Scientist: What is the target, and where does the binder sit?

Colleague: It is rubredoxin from Methanospirillum, a small iron-binding protein. The antibody Fv covers a patch of strands, loops and a short helix.

Scientist: Here is the target: MQIWSIRFGSFITPGDRYSDMAAWVCTKCGYVYDERFGDPEHGIVAGTLFEKIPDTWVCPRCKAAKPFFAKKKV

And the starting Fv: VH: EVQLVESGGGLVRPGRSLRLSCTVSGFTFSDYYMSWVRQAPGKGLEWISFIRTKENGGTKEYAASVKGRFTISRDDSKNIAYLQMNSLKTEDTAVYYCTRLEIEIRRGQGYFYMDVWGQGTTVTVSS VL: DIQMTQSPSSLSASVGDRVTITCRTSQDMWYSYAWYQQKPGKAPKLLIFDVSTLHTGVPSRFSGSGSGTVFTLTISSLQPEDFAAYYCQQHKSGRFTFGQGTRLEIK

In silico complex, binder last:
């Protein structure tokens, strides 16, 4: 199946591709990484799942490493 | 019908070990952080440890009063959280509560609180 | 570490009174504030989270407010079943801290 049919139907709305997106909360400072928006200022594009972020990435606010983040189910 | 049931408390002499268990039901255990809070007789609440989910790397935090002596762990296949207490002191005498940690996000900021508590198990450390 | 003080340590009041319990921190907080009630011989239970949000089943006479370094729990019309200890709680840097507690006694 080509992506084309998804583009014209459900691609404009937050569709099934984004239905599994989560927010991740820094347990050190409360900063929220929202997978839908990413962290573009630090090279993490919108739509990047937290598990796919390089392990060298740190909380933009307090510099805590990824293991300090807690998943919030939506 | 969310439930947390602690067990394993008892009377022990100083220097000995105990393992507490917290058996959970009514929710998907693997999705939640778990915590232990204790209360000495006639005293207030003292947080002592929490453990993150396996998805978060299973990392652990401890209060200074127990770090190096206590170990929190979890077995997601059995729906049990544990607290291994080594080198027990008389100051560890308390009711030990297992708690579930919930996360809320408002206006881009995360909040953490203990929304479910067990009934507690009593540990008495006495010579 | 953030210093956290809860006041008063104990309070005696009559049925129908308005009661206020205060939790203060030494610095502005980025984190959770919650209030817990503990009746004698029972486990604590959550009253309020996110400063002012009532947990399910909590009577509307309970309210929370505050910002910055000062947060309050208010009971607008004290009832006999409100005789309990009350604890504020905050979280920062992977650690949780409870206030020292307030014992509320009914005159």
């Amino acid at each position: 199946m080509q992506i084309w049919s998804i583009r014209f139907g459900s691609f404009i709305t937050p569709g099934d591709r984004y239905s599994d997106m989560a927010a991740w909360v820094c347990t050190k400072c409360g900063y929220v990484y929202d997978e839908r928006f990413g962290d573009p200022e630090h090279g993490i594009v919108a739509g990047t799942l937290f598990e796919k972020i390089p392990d060298t990435w740190v909380c933009p606010r307090c510099k805590a490493a990824k293991p300090f983040f807690a998943k919030k189910k939506v | 019908e969310v439930q947390l049931v602690e067990s394993g408390g008892g009377l022990v002499r100083p220097g000995r070990s105990l393992r507490l268990s917290c058996t959970v039901s009514g929710f998907t255990f693997s999705d939640y952080y778990m915590s232990w809070v204790r209360q000495a007789p006639g005293k207030g609440l003292e947080w002592i440890s929490f453990i993150r989910t396996k998805e978060n790397g299973g990392t652990k935090e401890y209060a200074a009063s127990v770090k190096g002596r206590f170990t929190i762990s979890r077995d997601d296949s059995k729906n049990i959280a544990y607290l291994q207490m080594n080198s027990l002191k008389t100051e560890d005498t308390a009711v030990y509560y297992c708690t579930r940690l919930e996360i809320e996000i408002r206006r881009g900021q995360g909040y953490f609180y203990m929304d479910v508590w067990g009934q507690g198990t009593t540990v008495t450390v006495s010579s | 570490d953030i210093q956290m003080t809860q006041s008063p340590s104990s309070l005696s009041a009559s049925v129908g009174d308005r009661v206020t319990i205060t939790c203060r921190t030494s610095q502005d907080m980025w984190y959770s504030y919650a209030w817990y009630q503990q009746k004698p011989g029972k486990a604590p239970k959550l009253l309020i989270f996110d400063v002012s949000t009532l947990h399910t089943g909590v009577p509307s006479r309970f309210s929370g407010s505050g910002s910055g370094t000062v947060f309050t729990l208010t009971i607008s019309s004290l009832q006999p079943e409100d005789f309990a200890a009350y604890y504020c709680q905050q979280h920062k840097s992977g650690r949780f801290t409870f206030g020292q507690g307030t014992r509320l006694e009914i005159k």

Colleague: Numbering is sequential along each chain. HC and LC mark the binder's heavy and light chains; unprefixed residues are the target's. All structures and binding changes here are computed, with nothing measured at the bench.

Scientist: What does the first trial, HC Tyr33Phe, do?

Colleague: Predicted affinity increases. Without its hydroxyl, this CDR-H1 ring moves from Ala70 to Thr27, whose methyl group may suit a nonpolar partner. Despite losing salt bridges to Lys71 and Lys73, this becomes the incumbent, the design that new changes build on.

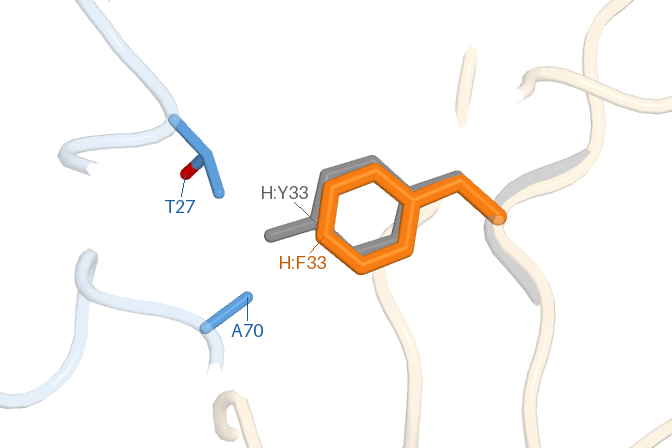
HC Tyr33Phe near Thr27 and Ala70, with the old side chain gray, the new orange and target residues blue. Dashes in these pictures mark polar contacts in a single prediction; some don't hold up in repeat predictions, and the text doesn't count them.

Scientist: And HC Arg52Asn/Gly110His/Phe112Tyr?

Colleague: Predicted affinity decreases sharply, and no reliable pose emerges. In the incumbent, HC Arg52 hydrogen-bonds to Thr27, HC Gly110 pairs backbones with Gly30, and HC Phe112 rests against both. Blame cannot be pinned on one change.

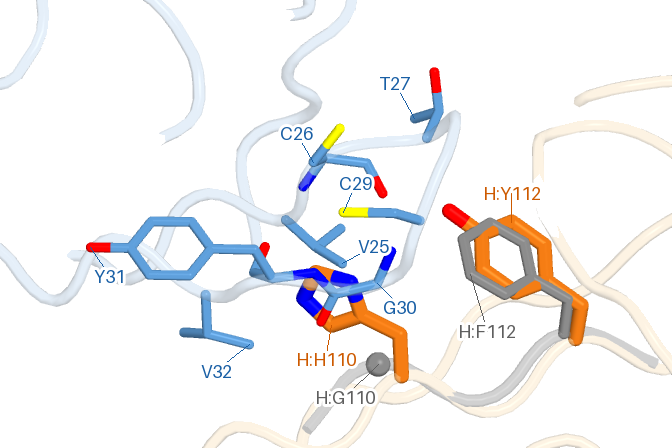
HC Gly110His/Phe112Tyr overlaid on the earlier pose, near Val25, Thr27 and Gly30.

Scientist: What about HC Ile103Thr with LC Tyr31Phe/Gly94Glu?

Colleague: They are predicted to be strongly deleterious, leaving the pose uncertain. Previously HC Ile103 lay against Val25, LC Tyr31 grazed Cys29, and LC Gly94 bonded to the Lys28 backbone. Lost hydrophobic contact or a disturbed backbone could be responsible.

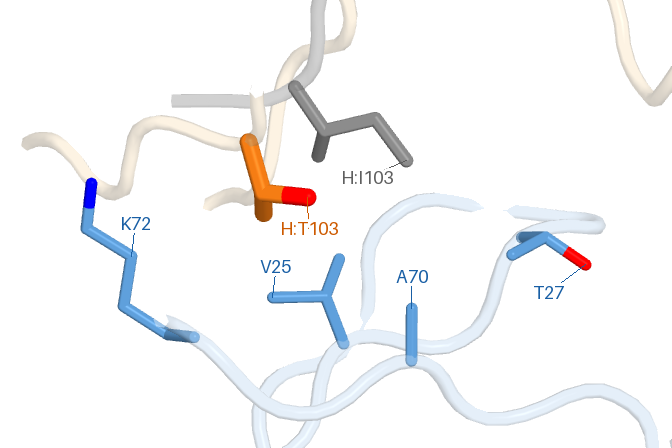
HC Ile103Thr with Val25, Thr27, Ala70 and Lys72.

Scientist: HC Gly108Leu/Gln109Ser, in CDR-H3?

Colleague: The predicted effect is negative. Leucine only brushes Val32 and Asp34, while serine, probably too short, loses glutamine's hydrogen bonds to Gly30 and Arg61. The pose shifts, and HC Ile103 loses its backbone bond to Lys72.

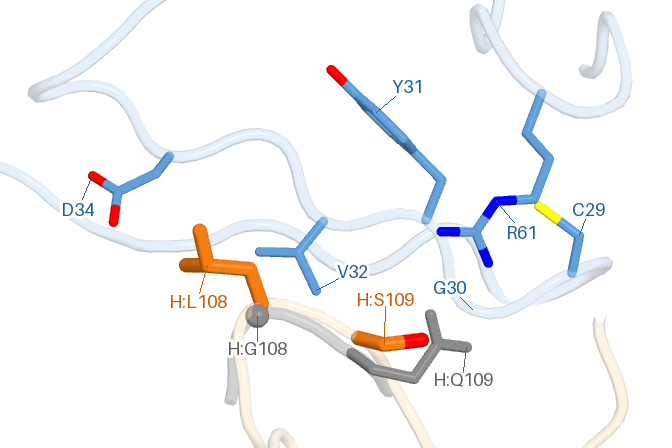
HC Gly108Leu/Gln109Ser near Gly30, Val32, Asp34 and Arg61.

Scientist: How does HC Thr59Tyr fare in CDR-H2?

Colleague: It is predicted to be neutral, so threonine stays. A faint contact with Phe68 gives way to packing against Pro67, but HC Phe33 leaves Thr27. Gains and losses may cancel.

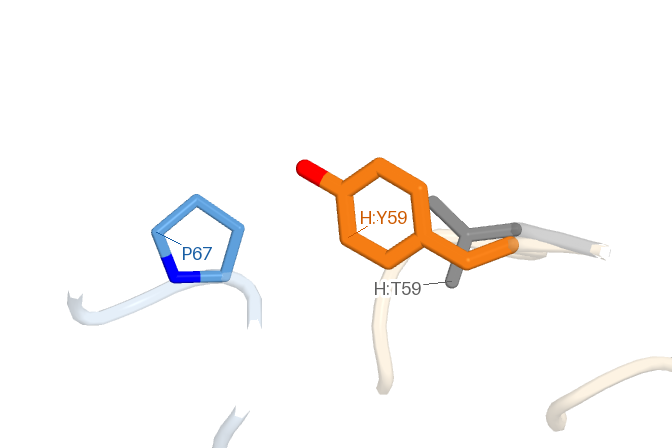
HC Thr59Tyr beside Pro67.

Scientist: And HC Gly110Ala alone?

Colleague: It is predicted to impair binding severely, with no dependable pose. Glycine's backbone bonds to that of Gly30, which suggests that even a methyl group crowds this approach or disfavors the loop's shape.

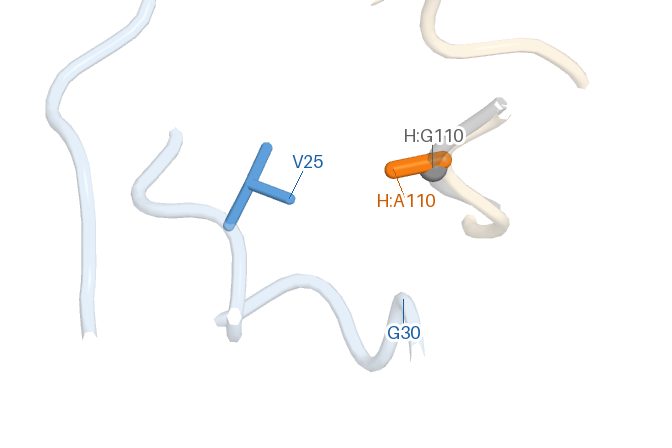
HC Gly110Ala with Val25 and Gly30.

Scientist: What about LC Tyr31Arg in CDR-L1?

Colleague: Predicted affinity hardly moves, and the incumbent stands. Tyrosine only skims Cys29 and arginine finds no lasting partner, so little seems at stake.

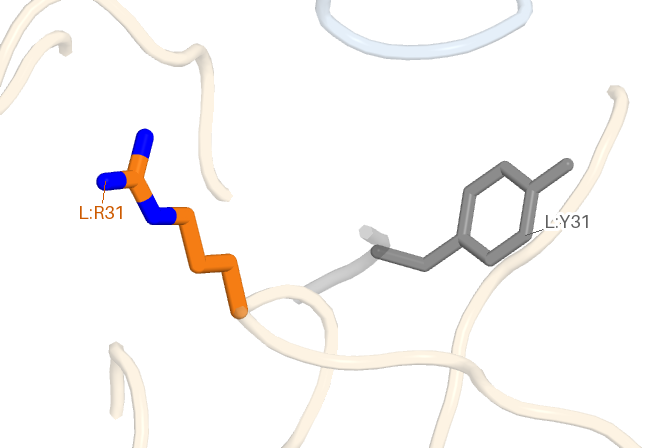
LC Tyr31Arg, with no target residue close enough to draw.

Scientist: LC Gly94Ser, in CDR-L3?

Colleague: This is predicted to be beneficial and is kept. Serine preserves the backbone pairing with Lys28 and adds a hydroxyl bond to that same backbone, apparently outweighing a lost salt bridge between HC Glu61 and Lys28.

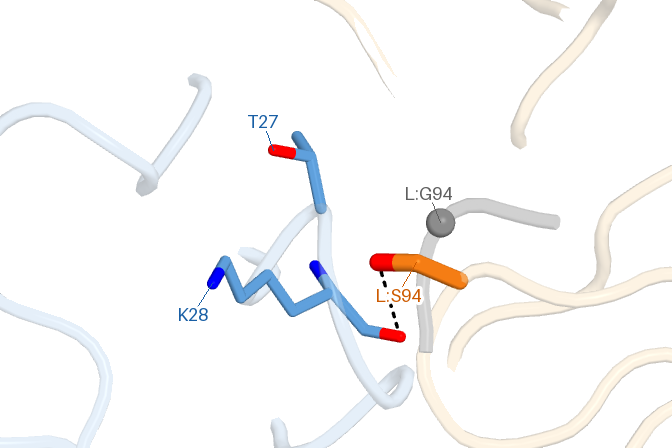
LC Gly94Ser beside Thr27 and Lys28.

Scientist: What happens with HC Met114Phe?

Colleague: Predicted affinity increases, giving a new incumbent. Neither side chain at this CDR-H3 position steadily touches the target, so contacts do not explain the gain.

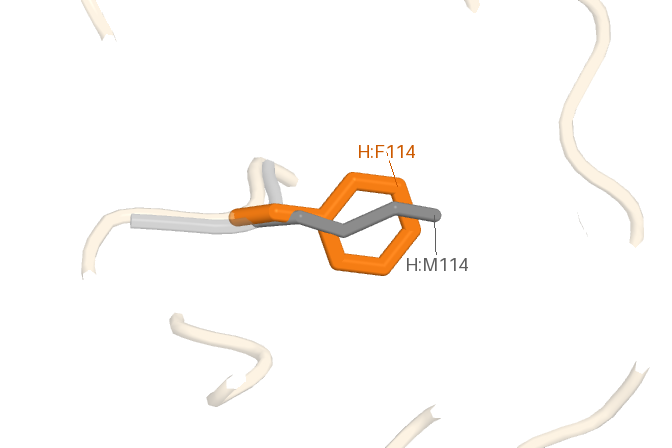
HC Met114Phe, with no target residue within drawing range.

Scientist: And HC Glu104Ser?

Colleague: It is predicted to impair binding and is dropped. Neither residue holds the target, but HC Ile103, HC Ile105 and HC Phe112 each lose some packing, hinting at an indirect effect on CDR-H3.

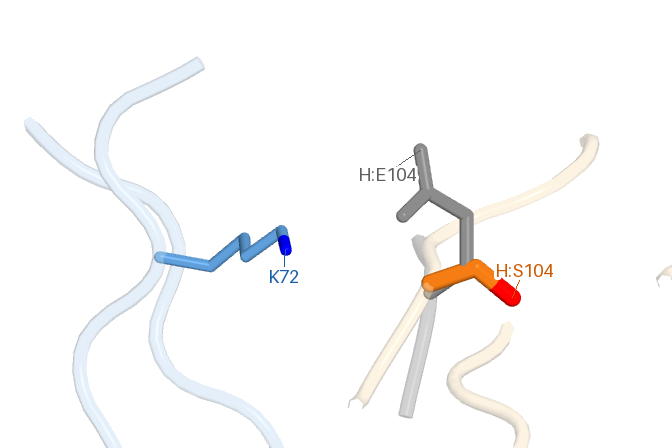
HC Glu104Ser near Lys72.

Scientist: What does HC Phe33Trp do?

Colleague: The predicted effect is strongly negative. The larger ring touches Ala70 as well as Thr27, but HC Arg52 loses its hold on Phe68 and the Thr27 backbone. The bulk may displace that neighbor, and phenylalanine stays.

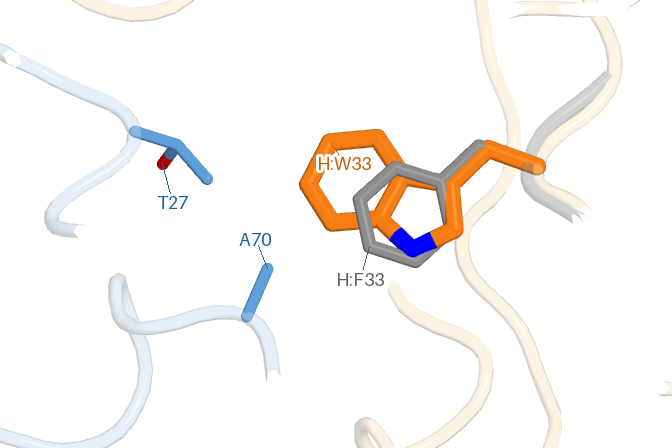
HC Phe33Trp with Thr27 and Ala70.

Scientist: HC Glu55Ala together with LC His91Phe?

Colleague: The pair is predicted to improve binding, and both carry forward. HC position 55 has no stable contact either way. At LC position 91, histidine merely grazes Lys28 and Cys29, whereas phenylalanine settles against Thr27 and Lys28, plausibly on their nonpolar carbons. This trial cannot separate the two changes.

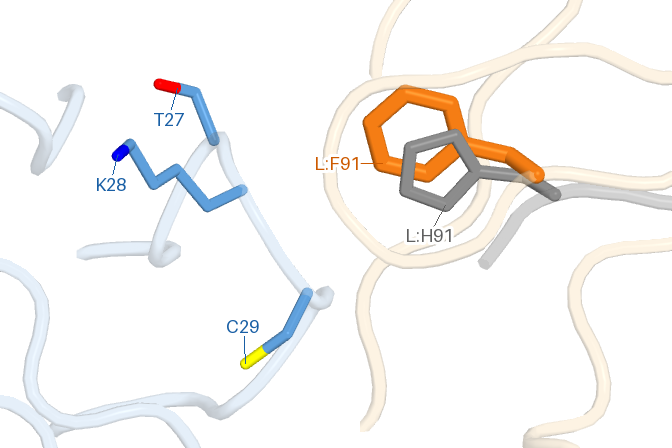
LC His91Phe near Thr27, Lys28 and Cys29.

Scientist: And HC Phe33Ala with LC Phe91Leu/Lys92Leu?

Colleague: Predicted affinity decreases greatly. HC Ala33 no longer reaches Thr27, LC Leu91 scarcely does, and the pose shifts; LC position 92 stays marginal to Lys28. Removing both rings from Thr27 is a likely cause, though not isolated.

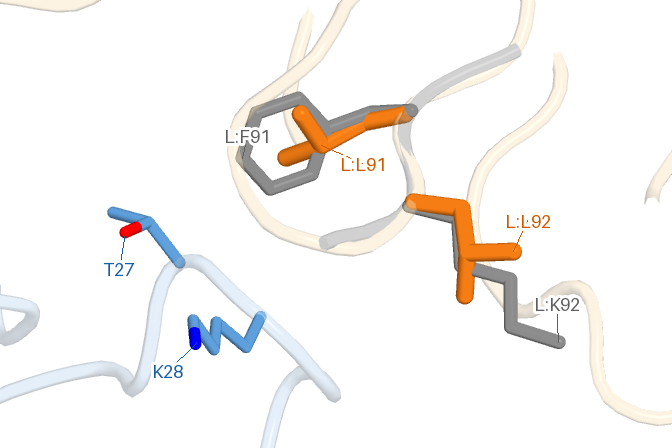
LC Phe91Leu/Lys92Leu beside Thr27 and Lys28.

Scientist: What about LC Ser93Asn?

Colleague: It is predicted to be neutral and is not adopted. The bond to Lys28 runs between backbones, and persists with either side chain.

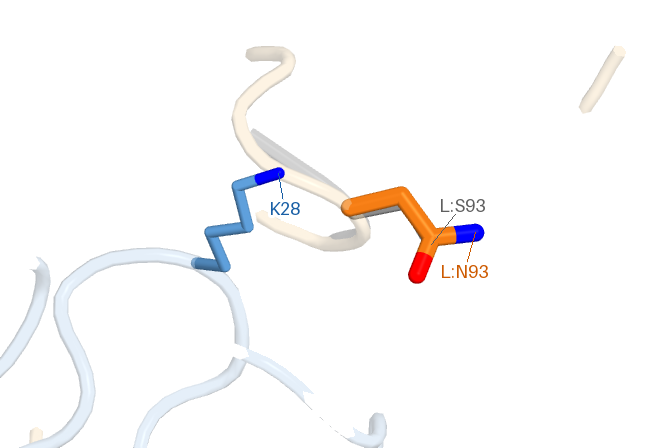
LC Ser93Asn beside Lys28.

Scientist: And the combination LC Lys92Gly/Ser93Asn?

Colleague: Predicted affinity is essentially unchanged, so the incumbent remains. The backbone bond survives, and LC position 92 only brushes Lys28, with or without a side chain.

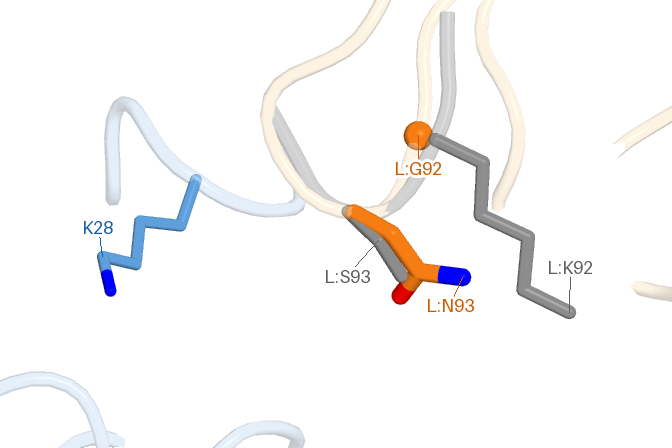
LC Lys92Gly/Ser93Asn near Lys28.

Scientist: How does HC Gly57Leu/Glu104Ser/Arg106Leu fare?

Colleague: The predicted effect is positive, and all three are kept. HC Leu57 gains a hydrophobic contact with Pro67 that glycine lacked; the other two have no steady target partner before or after. That contact may help, but credit belongs to the set, even though HC Glu104Ser alone was unfavorable earlier.

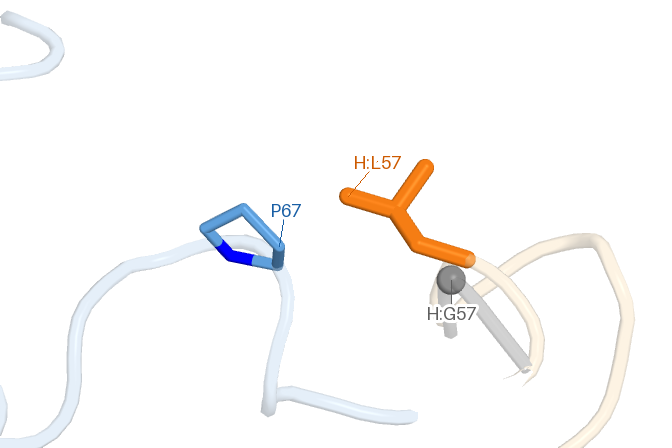
HC Gly57Leu beside Pro67.

Scientist: What about LC Phe91His?

Colleague: This reversal is predicted to be highly deleterious. Histidine gives up the packing on Thr27 and Lys28, HC Phe112 leaves Val25 and Gly30, and HC Glu102 loses its salt bridge to Lys72. As a lone change, it supports keeping the less polar ring.

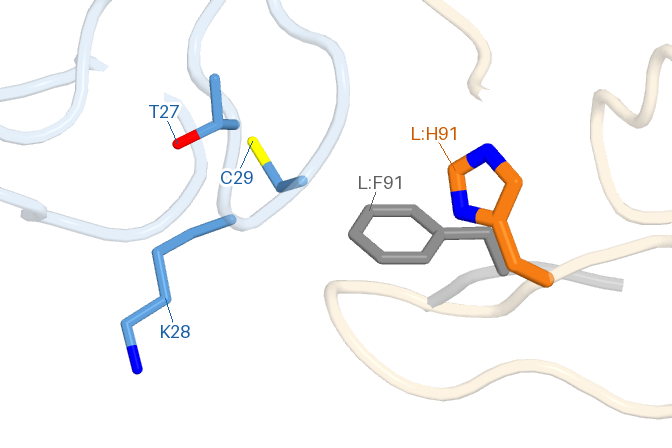
LC Phe91His with Thr27, Lys28 and Cys29.

Scientist: And HC Arg52Tyr?

Colleague: Predicted affinity decreases steeply. Tyrosine still touches and hydrogen-bonds to Thr27, but misses its backbone and Phe68, while HC Asn56 and HC Leu57 lose Pro67. One hydroxyl on a rigid ring probably cannot replace arginine's flexible reach and multiple donors.

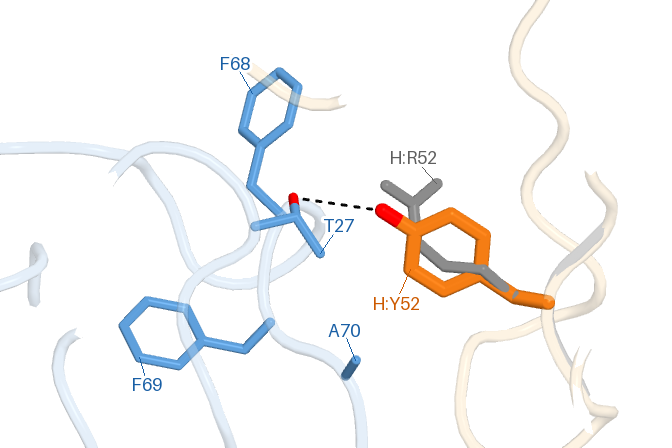
HC Arg52Tyr near Thr27, Phe68, Phe69 and Ala70.

Scientist: Which design is best overall?

Colleague: The incumbent with HC Tyr33Phe/Glu55Ala/Gly57Leu/Glu104Ser/Arg106Leu/Met114Phe and LC His91Phe/Gly94Ser. Its predicted affinity is far above the start's, and its interface is modelled with confidence.

Its sequence is: VH: EVQLVESGGGLVRPGRSLRLSCTVSGFTFSDYFMSWVRQAPGKGLEWISFIRTKANLGTKEYAASVKGRFTISRDDSKNIAYLQMNSLKTEDTAVYYCTRLEISILRGQGYFYFDVWGQGTTVTVSS VL: DIQMTQSPSSLSASVGDRVTITCRTSQDMWYSYAWYQQKPGKAPKLLIFDVSTLHTGVPSRFSGSGSGTVFTLTISSLQPEDFAAYYCQQFKSSRFTFGQGTRLEIK

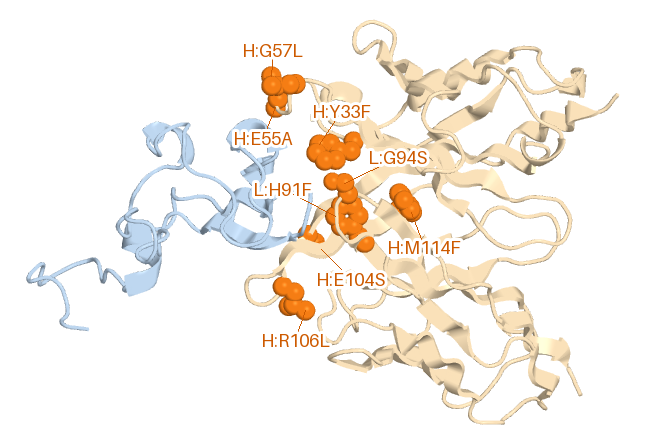
The final complex, with the target pale blue, the binder pale orange and side chains that differ from the start as orange spheres.

Scientist: So what does this target want from a binder?

Colleague: The predictions favor surrounding Thr27 with phenylalanines at HC 33, HC 112 and LC 91, with HC Arg52 supplying hydrogen bonds. They also favor backbone pairing, from HC Gly110 to Gly30 and from LC 93 and LC 94 to Lys28, with serine preferred over glycine at LC 94.

Around that core, the best model places hydrophobic HC Ile103 and HC Ile105 on Val25, and HC Leu57 on Pro67. Its polar partners include HC Glu102 for Lys72, HC Gln109 for Arg61, and HC Asn56 for the Pro67 and Phe69 backbones.

The predictions argue against even alanine at HC 110, and against tryptophan at HC 33, tyrosine at HC 52, histidine at LC 91, or stripping the rings from around Thr27.